The target is a stress-response A/B barrel domain-containing protein from Atheliaceae, and the binder is a nanobody; residues are numbered sequentially along each chain as shown.

Target sequence: MTIYHILLIKFKPEATAEQRQDWVTRLIQLGKTIPAVKAVNTGKKIAGTYDKGWDEGAVLLFDNAEGLQEYLPHADHLAFIAQGSEIVIDGTVFDIDTSES

Starting nanobody: QVQLVESGGGLVQAGGSLRLSCAASGLDIVSYATGWFRQAPGKEREFVAAIRYLNSKEYADSVKGRFTISRDNSKNTQYLQMNSLKPEDTAVYYCAAGVGQYLRRPESYQYWGQGTQVTVSS

The structures and the binding outcomes below were all computed, not measured.

## Trial 1: L54N

The first mutation replaced L54, in the nanobody's CDR2, with asparagine. In the model, L54 rested against V88 and D90 of the target. The variant came out behind the starting design in the prediction, so L54 stayed. The model did not settle on a reliable placement for N54, so no new contacts can be read. A likely reason is polarity: asparagine is a poor substitute for a greasy side chain beside V88.

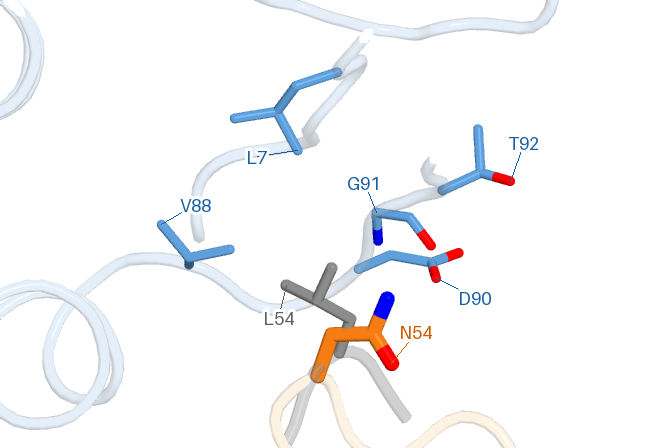
The L54N mutation, with the old side chain in gray, the new one in orange, and target residues L7, V88, D90, G91 and T92 in blue, the variant being laid onto the earlier design's pose. Each close-up shows one of several predicted models, with close polar atoms joined by dashes; the text counts only contacts that most of the models share.

## Trial 2: N55G

Next door in CDR2, N55 was changed to glycine. N55 made only slight contact with the target, at I89. Even so, the mutation was predicted to impair binding, and the working design kept N55. The variant's pose was too uncertain to show what G55 touched. The slight contact explains little by itself; the loss of asparagine's polar side chain may have mattered.

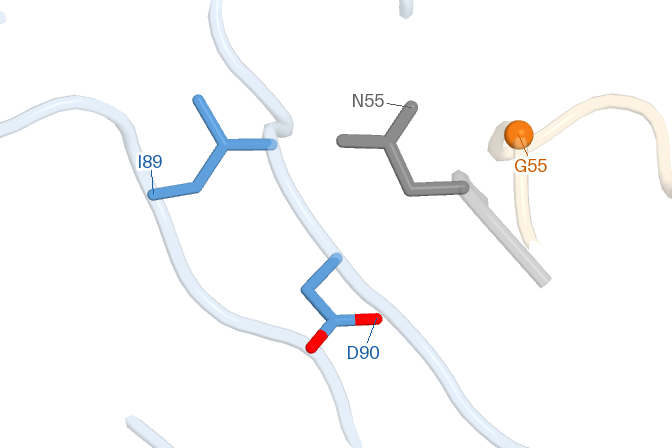
The N55G mutation, with target residues I89 and D90.

## Trial 3: V30L

This mutation enlarged V30, in CDR1, to leucine. V30 packed against A82, a small residue on one of the target's helices. Predicted affinity decreased, and valine was retained. The modelled position of L30 could not be trusted, so its contacts are unknown. Since both residues are hydrophobic, size is the plainer suspect: leucine may have been too bulky for this spot.

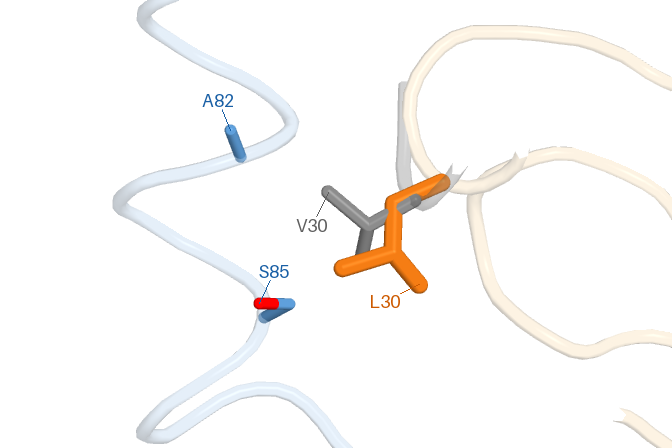
The V30L mutation, with target residues A82 and S85.

## Trial 4: V99M

In CDR3, V99 was replaced by methionine. V99 sat against L72 and P73 of the target, a hydrophobic contact. The modelled interface deteriorated, and V99 remained in the working design. No dependable contacts emerged for M99. Methionine is also hydrophobic, so a change in greasiness is an unlikely cause; its longer side chain may have fitted less well.

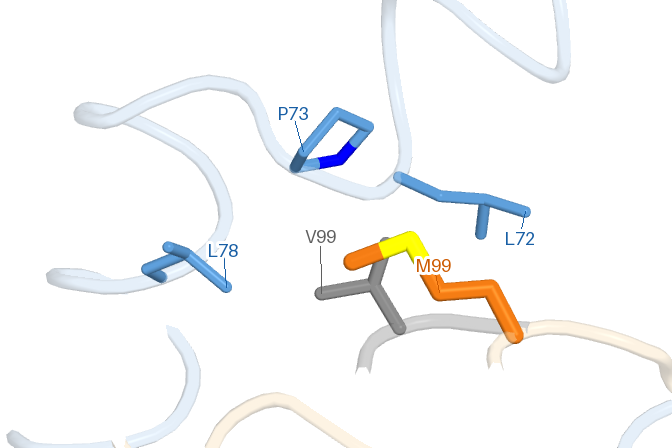
The V99M mutation, with target residues L72, P73 and L78.

## Trial 5: S56G

Here S56, near the end of CDR2, became glycine. S56 had no lasting contact with the target. The variant came out ahead of the starting design in the prediction, and S56G was carried forward into every later trial. G56 made no lasting contact either, so the contacts don't explain the gain. All that is certain is that a small polar side chain was removed.

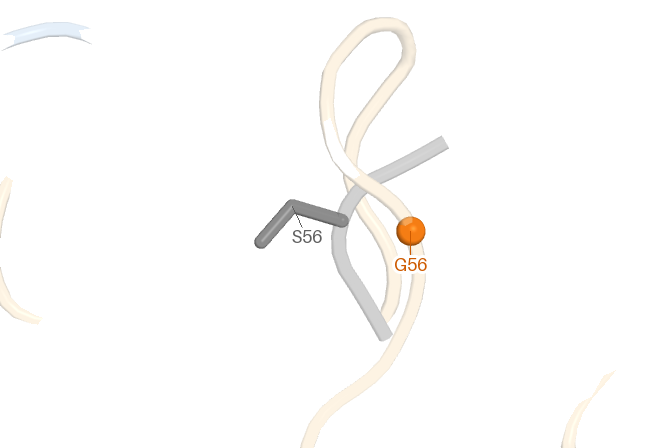
The S56G mutation, with no target residue close enough to be drawn.

## Trial 6: Q101R

With G56 in place, CDR3 residue Q101 was changed to arginine. Q101 packed on the target's L72. Predicted affinity was essentially unchanged, and Q101 was kept. R101 still packed on L72 and formed a salt bridge with the target's D95, as its positive charge allows. Meanwhile, the binder's L54 lost its packing on V88 and D90, which may have offset the new attraction.

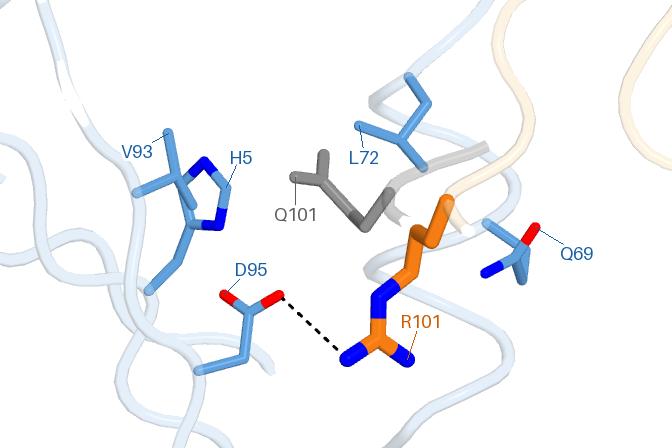
The Q101R mutation, with target residues H5, Q69, L72, V93 and D95.

## Trial 7: L54S

Position 54 was revisited, this time with serine. As before, L54 packed on V88 and D90 of the target. The modelled interface deteriorated badly, and L54 was retained. S54 could not be placed with confidence. Serine is both smaller and more polar than leucine, so it probably gave up much of the hydrophobic contact beside V88.

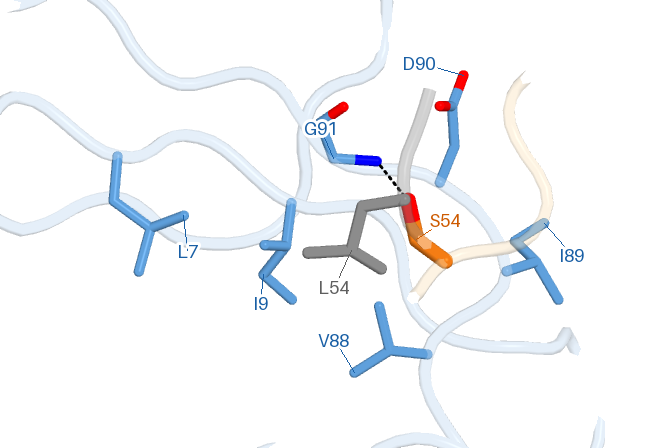
The L54S mutation, with target residues L7, I9, V88, I89, D90 and G91.

## Trial 8: L54R

The same leucine, with the same two target neighbors, V88 and D90, was then replaced by arginine. This came out far behind the working design in the prediction, and the mutation was dropped. The model offered no trustworthy view of R54. A positive charge might have been expected to suit D90, but any such attraction evidently did not make up for losing leucine's hydrophobic character.

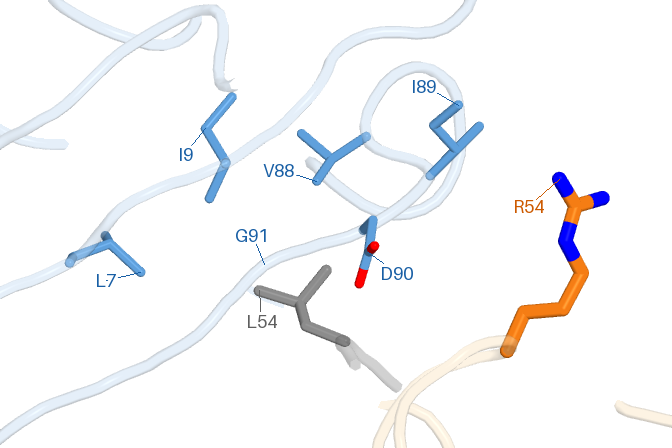
The L54R mutation, laid onto the earlier design's pose, with target residues L7, I9, V88, I89, D90 and G91.

## Trial 9: Y102N

In CDR3, Y102 was changed to asparagine, exchanging a large aromatic side chain for a smaller polar one. Y102 had no lasting contact with the target. The prediction showed no real change in affinity, and the working design kept Y102. N102 also lacked a lasting target contact, which fits the flat result.

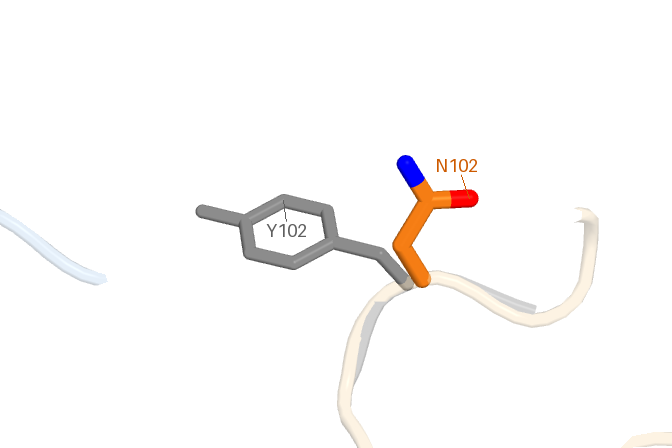
The Y102N mutation, with no target residue close enough to be drawn.

## Trial 10: Y32P

This mutation put proline in place of Y32, in CDR1. Y32 packed against L78, on one of the target's helices. The change was predicted to impair binding, and Y32 stayed. The pose of P32 was too unsure to interpret. Proline lacks tyrosine's large aromatic ring, so it probably covered L78 less well; its rigidity may also have disturbed the loop.

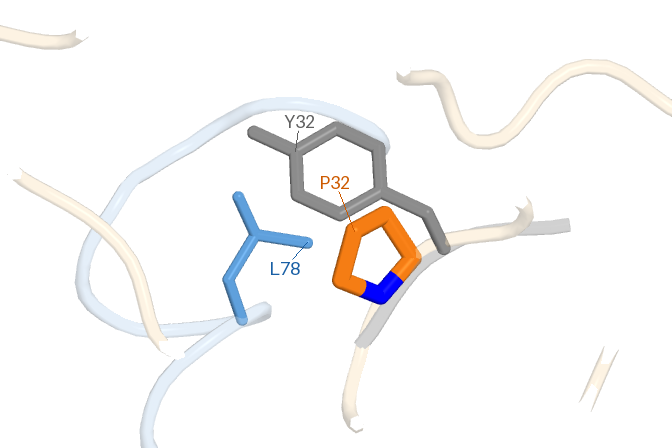
The Y32P mutation, with target residue L78.

## Trial 11: V99I

V99 was tested again, now with isoleucine, which is just one carbon larger. Its target neighbors were still L72 and P73. Predicted affinity decreased, and the valine was kept. I99 had no reliably modelled contacts. As with methionine, hydrophobicity was preserved while size grew, so the two results together suggest limited room at this position.

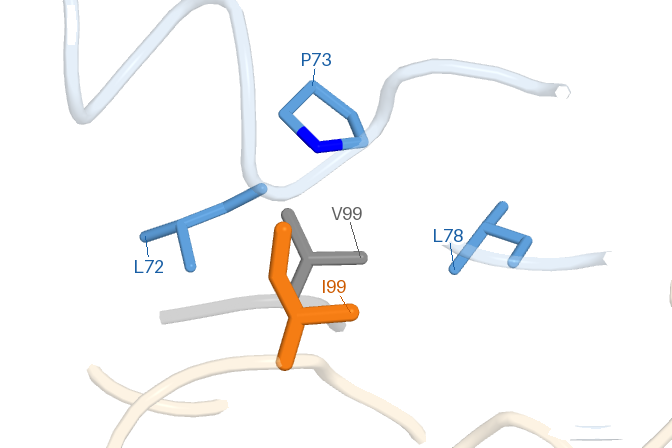
The V99I mutation, with target residues L72, P73 and L78.

## Trial 12: S31A

In CDR1, S31 was changed to alanine, which amounts to removing a hydroxyl group. The side chain of S31 hydrogen-bonded to the backbone of the target's L78, and the residue also packed on L78 and I81. The variant fell behind the working design in the prediction, so S31 remained. No firm contacts could be assigned to A31. Alanine cannot make that side-chain hydrogen bond, which is the likeliest reason.

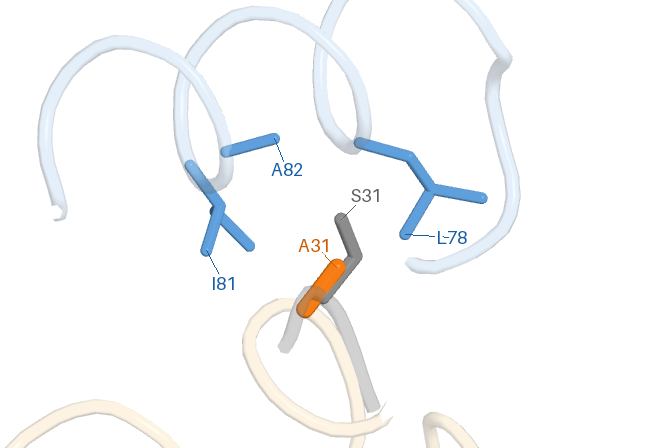
The S31A mutation, with target residues L78, I81 and A82.

## Trial 13: N55L

N55 came up a second time, with leucine as the replacement. In the working design it only grazed the target, at D90. The modelled interface deteriorated, and N55 was retained. The placement of L55 was unreliable. Glycine and leucine differ greatly in size, but both lack asparagine's polar group, so that loss may be what the two variants had in common.

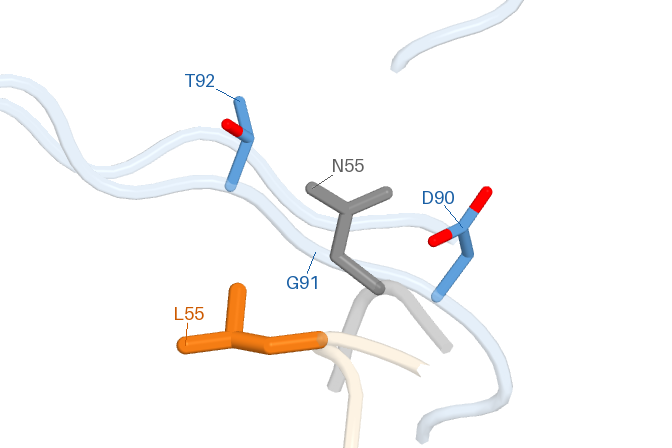
The N55L mutation, with target residues D90, G91 and T92.

## Trial 14: P106E

Far along CDR3, P106 was replaced by glutamate. P106 had no lasting contact with the target. The modelled interface improved by a wide margin, and P106E joined S56G in the working design. E106 itself touched nothing steadily. Elsewhere, the binder's Y53 moved from I81 to I89, D90 and G91, while S31 lost its packing on I81 and L54 its packing on V88. These shifts don't clearly explain so large a gain.

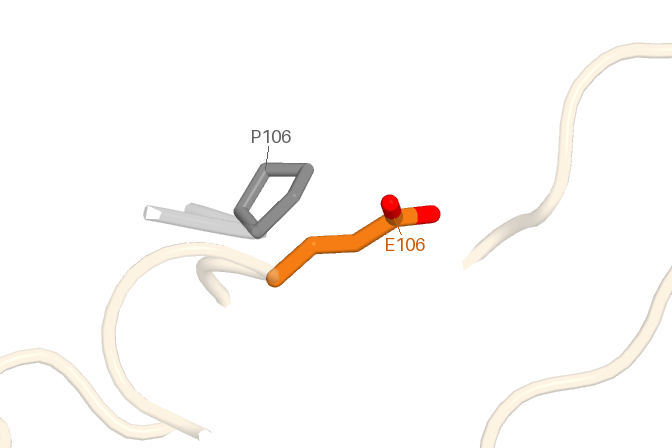
The P106E mutation, with no target residue close enough to be drawn.

## Trial 15: Q101E

Q101 was next changed to glutamate. In the working design it packed on the target's L72 and hydrogen-bonded to D95. Predicted affinity fell sharply, and Q101 was kept. E101 still packed on L72, but its negative charge now lay close to that of D95, and repulsion is the probable cause. Contacts made by the binder's Y53 and N55 also rearranged.

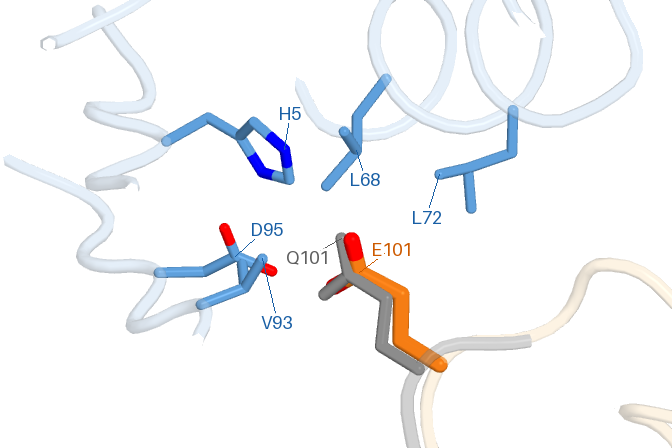
The Q101E mutation, with target residues H5, L68, L72, V93 and D95.

## Trial 16: Y53M

The last mutation changed Y53, in CDR2, to methionine. Y53 packed on V88, I89, D90 and G91 of the target. The variant came out ahead in the prediction, and Y53M was adopted. M53 packed instead on H77 and I81, where a flexible hydrophobic side chain is a reasonable fit. Around it, the binder's R52 gained a salt bridge with D90, and L54 gained packing on I9 and a backbone-to-backbone hydrogen bond with D90. N55 lost its own such bond with I89, along with its packing on D90.

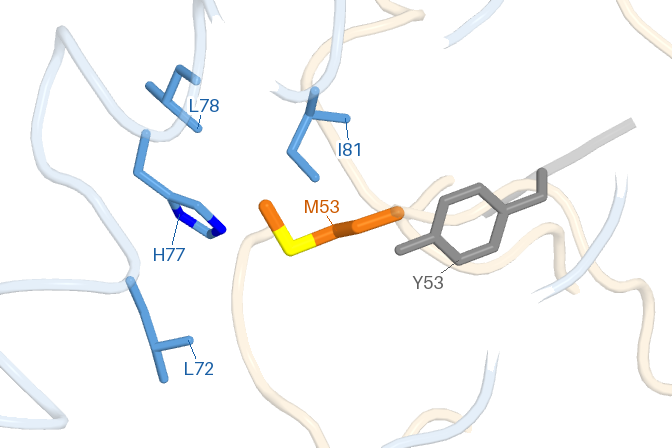
The Y53M mutation, with the old binder laid onto the new pose and target residues L72, H77, L78 and I81.

## The final design

The design from trial 16 was the best overall, and it was predicted to bind far better than the starting nanobody. It carries three mutations: S56G, P106E and Y53M.

Final nanobody: QVQLVESGGGLVQAGGSLRLSCAASGLDIVSYATGWFRQAPGKEREFVAAIRMLNGKEYADSVKGRFTISRDNSKNTQYLQMNSLKPEDTAVYYCAAGVGQYLRREESYQYWGQGTQVTVSS

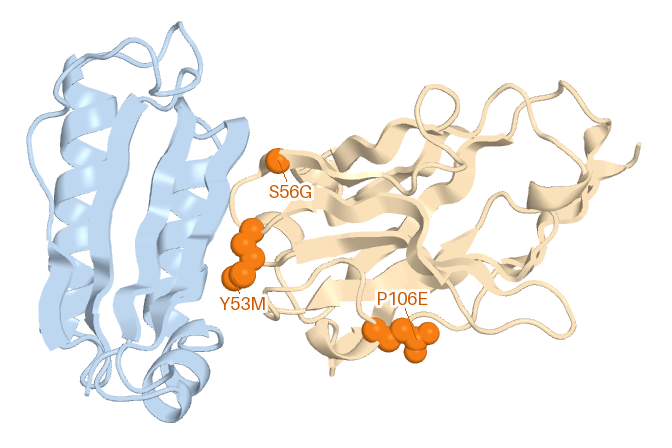
The whole final complex, with the target in pale blue, the binder in pale orange, and the side chains at positions 53, 56 and 106 as orange spheres.

## What this target wants from a binder

In CDR1, the predictions favor a compact valine at 30 against the target's A82, and a serine at 31 that can hydrogen-bond to the backbone of L78. They also favor tyrosine at 32 against L78, though only proline was tried there.

In CDR2, position 54 needs a hydrophobic side chain: asparagine, serine and arginine all lost ground. In the final model, L54 reaches L7, I9, V88 and G91. Methionine is favored over tyrosine at 53, facing H77 and I81, and asparagine over glycine or leucine at 55. R52, never varied, pairs with D90.

In CDR3, valine suits position 99 against L72 and P73, and the larger hydrophobic residues tried were worse. Position 101 should avoid negative charge near D95; glutamine and arginine were predicted to perform about equally.

Glycine at 56 and glutamate at 106 are also favored, but neither touches the target steadily, so the reasons remain open. They are a reminder that residues outside the contact surface can matter in a prediction, though Y102N, also away from the target, changed little.